# Mutating a minibinder against a PaaI family thioesterase

The target was a bacterial PaaI family thioesterase.

Target sequence: MINRPEIMEGIRRHIQHIGGQENLKILEIEPGHARLSIEVPKEALNLYGNAHGGFLFSLCDIAAGMSTYACEVTNVTQCAGINFVRGINSGTIYVESNIVYKGRHTAVCRVDITGEEEELLVTGNFTMFLGKEI

Starting binder: DDDDSIVRFFGEFDGNSVILGYDKDTGDFFFNIKFPDDDDNEQIFAEYDKEKKELEIVIFNRDDGTVTELAKITNPDYTLESFLSTIAKTIKNR

All structures and changes in binding described here were predicted, not measured.

## Glutamate 47 to tyrosine, aspartate 63 to glycine

In the first trial, the binder's Glu47, on strand 4, lay against target Gly103 and His105 and hydrogen-bonded to the backbone of Arg104, His105 and Thr106. The binder's loop residue Asp63 only grazed target Arg110.

Predicted affinity decreased sharply, and the variant could not be placed reliably. Tyrosine probably could not replace a carboxylate gripping several backbone groups, although the glycine may have contributed.

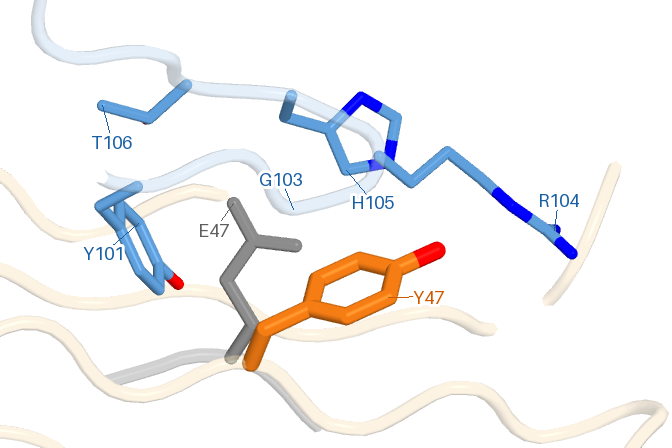
Glutamate 47 to tyrosine near target residues 103 to 106, with the old side chain gray, the new one orange and target residues blue. Throughout, dashed lines are the polar contacts of just the one model drawn; only those that persist from model to model count as bonds in the text.

## Serine 17 to proline, phenylalanine 60 to tyrosine

The binder's Ser17, on strand 2, had no lasting target contact. Its Phe60, on strand 5, rested on target Val100, Val108 and Asn125.

This variant ranked better and became the parent sequence. Tyr60 kept those contacts and added hydrogen bonds to target Arg110 and Asn125, while Pro17 made none. A hydroxyl reaching the polar rim of a hydrophobic patch was the likelier explanation.

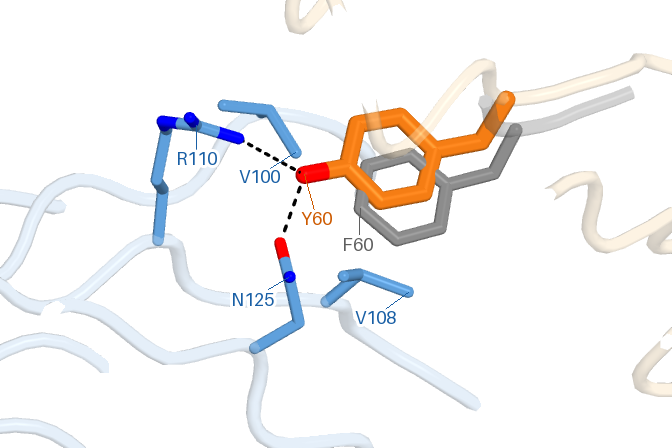
Phenylalanine 60 to tyrosine beside target Val100, Val108, Arg110 and Asn125.

## Phenylalanine 45 to leucine, arginine 62 to glutamate

On binder strand 4, Phe45 covered target Tyr101, Thr106 and Val108. In a binder loop, Arg62 touched target Asn125 and hydrogen-bonded through its backbone to Arg110.

The mutations were predicted to be harmless but were not kept. Leu45 covered the same residues, and Glu62 made backbone bonds to both Arg110 and Asn125. A smaller hydrophobe apparently sufficed, and backbone bonding tolerated the charge reversal.

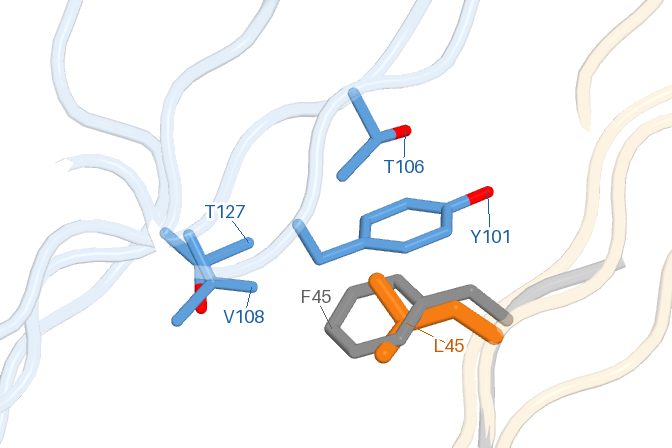
Phenylalanine 45 to leucine among target Tyr101, Thr106, Val108 and Thr127.

## Aspartate 49 to asparagine, aspartate 63 to glutamate

The binder's Asp49, on strand 4, had originally formed a salt bridge with target Arg104 but now scarcely reached it. Asp63 still skimmed target Arg110.

The pair was predicted to boost binding and entered the parent sequence. Asn49 lay against Arg104 and hydrogen-bonded to it, whereas Glu63 remained peripheral. The neutral amide may have fitted better than the acid.

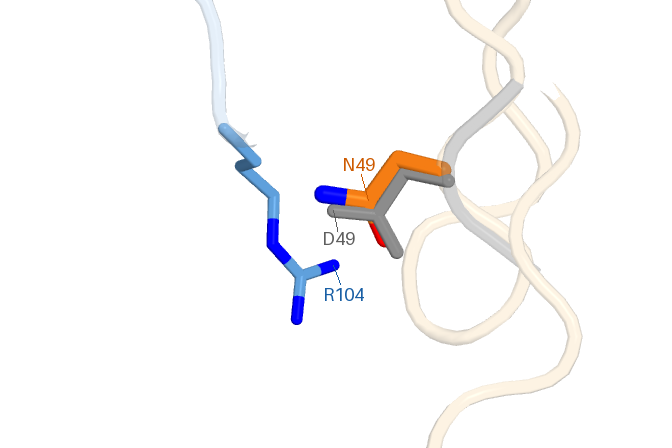
Aspartate 49 to asparagine beside target Arg104.

## Glutamate 47 to arginine, valine 58 to leucine

The binder's Glu47 held the backbone of target residues 104 to 106, and its Val58, on strand 5, touched target Tyr101.

These mutations were predicted to be very harmful, and no dependable complex emerged. As with tyrosine, losing the carboxylate was the likely cause, perhaps aggravated by a positive charge near target Arg104. Leucine's share remained unknown.

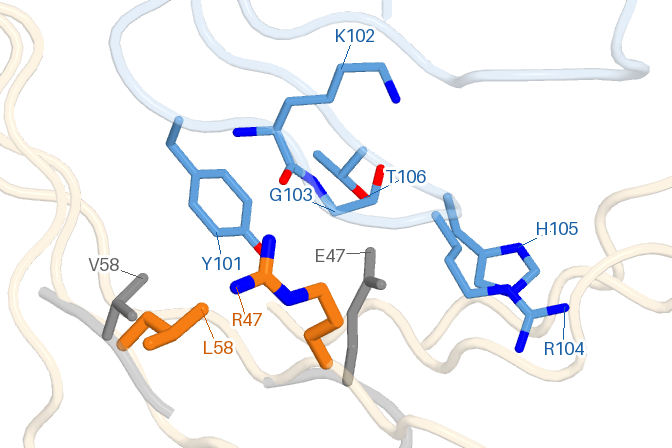
Glutamate 47 to arginine and valine 58 to leucine, laid onto the earlier design's pose, near target residues 101 to 106.

## Phenylalanine 30 to asparagine, asparagine 49 to glutamate

Phe30, on binder strand 3, leaned on target His105, while the binder's Asn49 hydrogen-bonded to target Arg104.

The variant ranked worse. Both new residues touched the same partners, but Glu49 made no hydrogen bond. The binder also lost Asp28's salt bridge to Arg104 and Phe10's contact with target Phe129. Either the smaller surface at 30 or the longer acid at 49 could have been responsible.

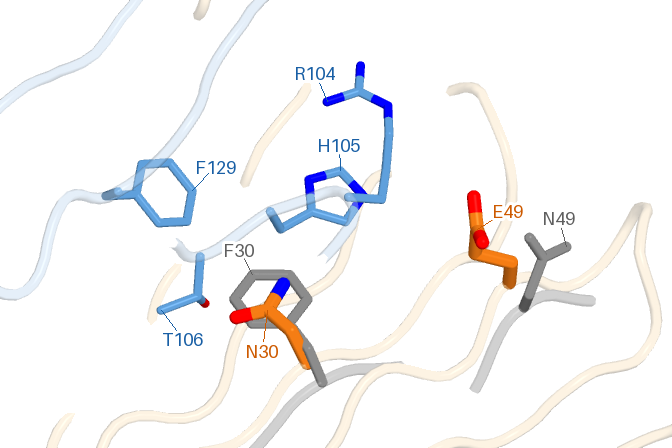
Phenylalanine 30 to asparagine and asparagine 49 to glutamate near target Arg104, His105, Thr106 and Phe129.

## Arginine 8 to valine, glutamate 63 to tryptophan

The binder's Arg8, on strand 1, lay against target Phe129, and its Glu63 brushed target Arg110.

Predicted affinity decreased. Val8 hardly reached Phe129, and Trp63 gained no substantial contact. Valine may have been too short, although a cost from tryptophan could not be excluded.

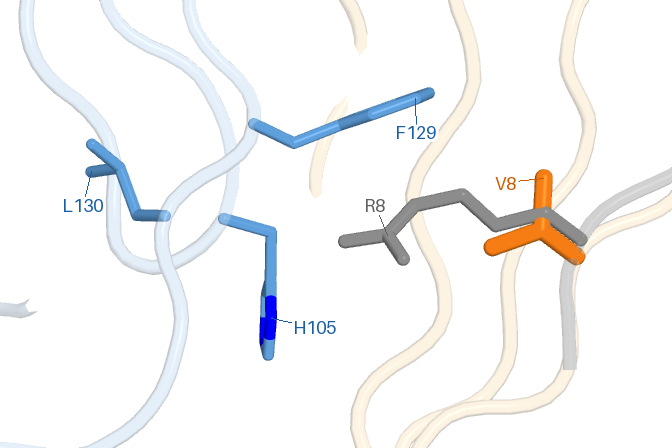
Arginine 8 to valine near target His105, Phe129 and Leu130.

## Arginine 8 to leucine, arginine 62 to alanine

Binder Arg8 again started against target Phe129. Binder Arg62 touched target Asn125 and made its backbone bond to Arg110.

The variant ranked about level with the parent sequence, which was retained. Leu8 reached Phe129, suggesting that length mattered more than charge. Ala62 lost the Asn125 contact but kept the backbone bond, which needed no long side chain.

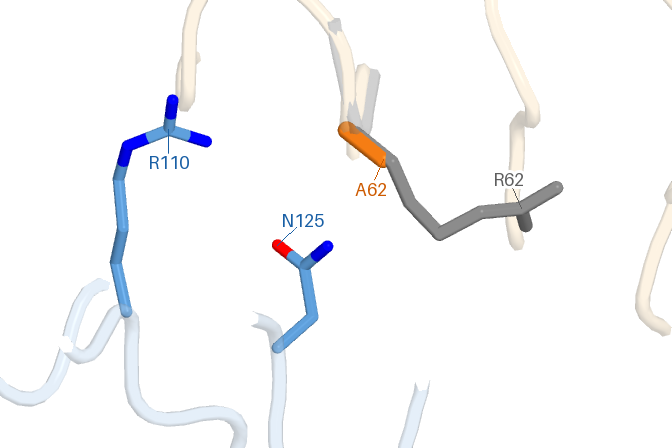
Arginine 62 to alanine beside target Arg110 and Asn125.

## Glutamine 43 to leucine, asparagine 49 to phenylalanine, tyrosine 60 to leucine

All three binder residues made hydrogen bonds to the target: Gln43, on strand 4, to Thr127; Asn49 to Arg104; and Tyr60 to Arg110 and Asn125.

Together, the mutations were predicted to diminish binding greatly, leaving the binder's placement uncertain. None of the nonpolar replacements could supply those side-chain bonds, a plausible cause that singled out no one position.

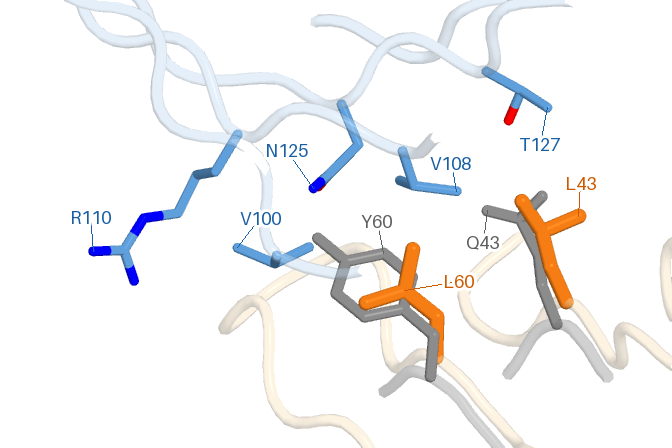
Tyrosine 60 to leucine and glutamine 43 to leucine near target Val100, Val108, Arg110, Asn125 and Thr127.

## Arginine 62 to alanine, glycine 65 to asparagine, lysine 89 to glutamate

Binder Arg62 contacted target Arg110 and Asn125. Gly65, on binder strand 6, only grazed target Val100 and Arg110, and Lys89, in the binder's helix, had no steady partner.

Predicted affinity increased, and all three mutations were carried forward. Asn65 settled against Arg110, Ala62 made only faint contact, and Glu89 made none. Elsewhere, binder Arg8 gained a hydrogen bond to target Gln78, Tyr60 lost its bond to Arg110, and contacts around target Phe129 shifted. The new side chain at 65 may have helped, as may removing positive charge near Arg110, although Ala62 had brought no gain in its earlier pairing.

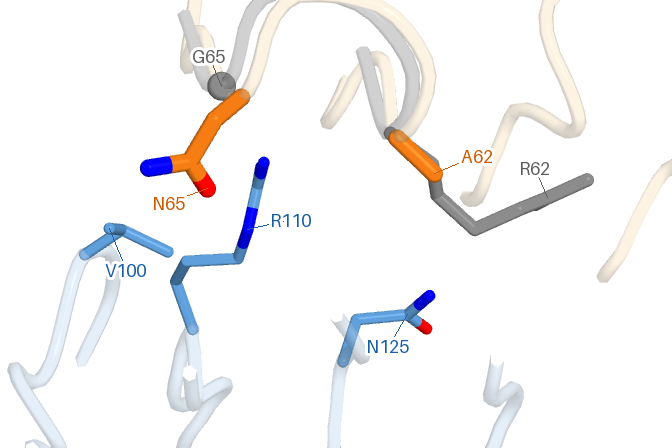
Arginine 62 to alanine and glycine 65 to asparagine near target Val100, Arg110 and Asn125.

## Asparagine 49 to phenylalanine, asparagine 65 to glutamine

The binder's Asn49 hydrogen-bonded to target Arg104, and its Asn65 rested on target Arg110.

This variant ranked far worse. Gln65 kept its contact and added a bond to the backbone of target Gly124. Phe49, however, scarcely met Arg104, and binder Asp28 lost its salt bridge there. Both variants carrying Phe49 had now fared badly, making it the likelier cause.

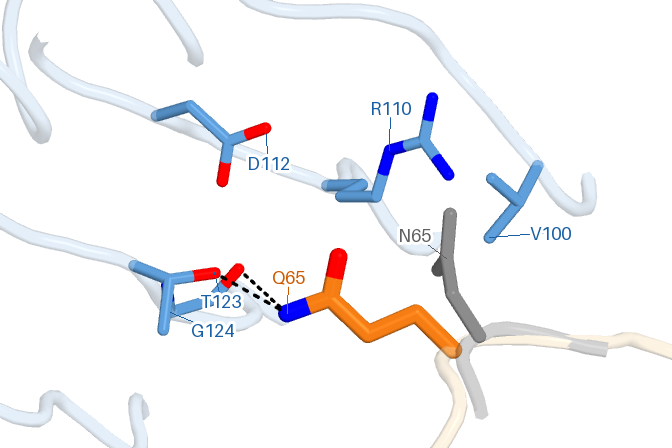
Asparagine 65 to glutamine near target Val100, Arg110, Asp112, Thr123 and Gly124.

## Aspartate 1 to serine, proline 36 to valine

Neither of these binder loop residues touched the target consistently.

The pair was predicted to be helpful and joined the parent sequence. Neither replacement made lasting contact, although binder Val67 gained target Tyr101 and binder Lys34 lost target Cys79. The contacts did not explain the improvement.

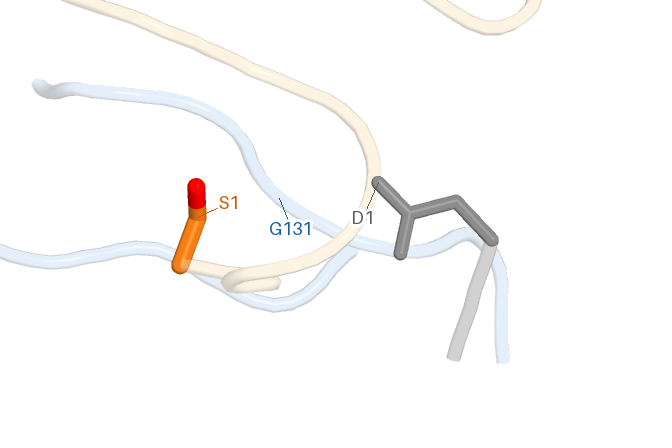
Aspartate 1 to serine near target Gly131, with the old binder laid onto the new pose.

## Arginine 8 to leucine, asparagine 32 to valine

Binder Arg8 touched target Phe129, while Asn32, on binder strand 3, hydrogen-bonded to target Gln78.

Predicted affinity was essentially unchanged, and neither mutation was kept. Leu8 again reached Phe129. Val32 gave up the Gln78 bond, which therefore seemed dispensable here.

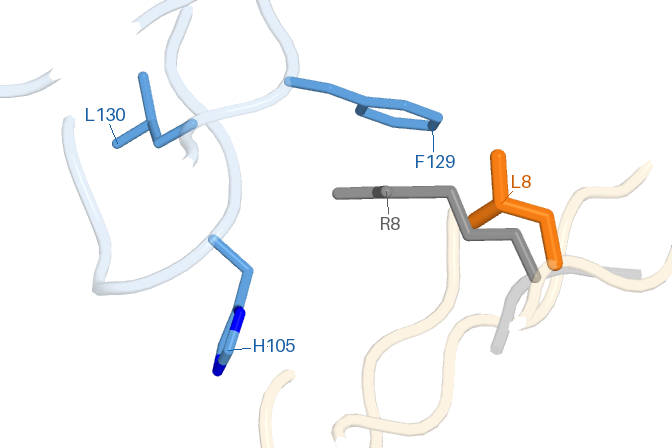
Arginine 8 to leucine near target His105, Phe129 and Leu130.

## Glutamate 12 to threonine, glutamate 42 to valine

These glutamates, on binder strands 1 and 4, had no steady target partners.

Replacing them was predicted to be harmless, and the parent sequence stood. The new residues also stayed clear of the target, probably explaining why the lost charges mattered little.

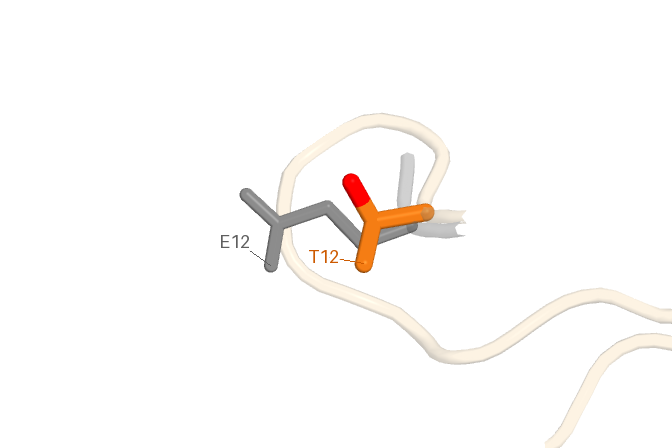
Glutamate 12 to threonine, with no target residue close enough to draw.

## Threonine 26 to serine, aspartate 39 to lysine

In the binder's loops, Thr26 skimmed target Arg104 and Asp39 made no lasting contact.

The ranking hardly moved, so the mutations were dropped. Ser26 still skimmed Arg104, and Lys39 found no partner, consistent with both being peripheral.

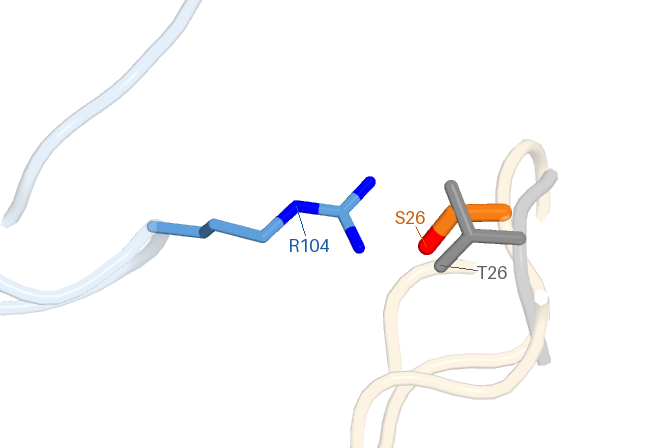
Threonine 26 to serine beside target Arg104.

## Glutamate 56 to leucine, alanine 88 to glycine

Neither Glu56, on binder strand 5, nor Ala88, in its helix, engaged the target steadily.

This trial left predicted affinity much the same, and the parent sequence was retained. Neither replacement gained a target contact.

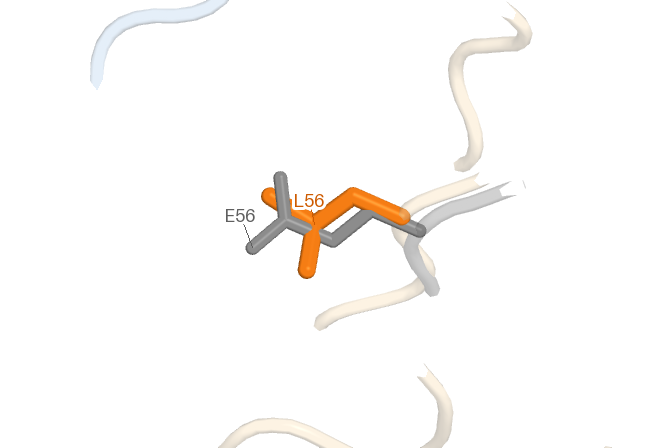
Glutamate 56 to leucine, with no target residue near enough to show.

## The final design

The best design carried Ser1, Pro17, Val36, Asn49, Tyr60, Ala62, Glu63, Asn65 and Glu89. It ranked far better than the starting binder, with a confidently modelled interface.

Final binder: SDDDSIVRFFGEFDGNPVILGYDKDTGDFFFNIKFVDDDDNEQIFAEYNKEKKELEIVIYNAEDNTVTELAKITNPDYTLESFLSTIAETIKNR

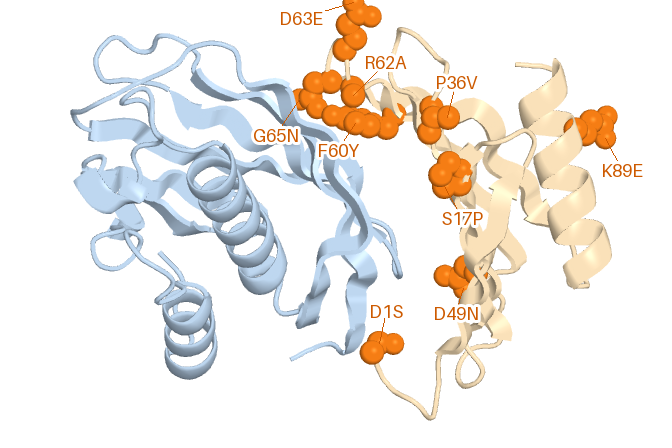
The final complex, with the target pale blue, the binder pale orange and side chains differing from the start as orange spheres.

## What the target wants

Because mutations came in groups, the preferences at individual positions were inferences. The predictions most strongly favored precise polar partners around the target's loop at residues 103 to 105. Binder Glu47 held its backbone, Asp28 paired with Arg104, and Asn49 hydrogen-bonded to the same arginine, while Asp23 and Phe30 lay against His105.

On the target's strands, the predictions favored hydrophobic cover with polar edges. Binder Phe45 (or leucine), Val58, Tyr60 and Val67 covered the patch around target Val100, Tyr101 and Val108. At its margins, binder Asn65 met Arg110 and Gln43 bonded to Thr127. Target Phe129, flanked by binder Phe10 and Ile19, suited a side chain at binder position 8 with the reach of arginine or leucine.

The predictions argued against tyrosine or arginine at binder position 47, phenylalanine at 49, and making several hydrogen-bonding residues nonpolar at once. More tentatively, they disfavored valine at 8, asparagine at 30, glutamate at 49 and tryptophan at 63. Position 62 and most sites away from the interface appeared tolerant.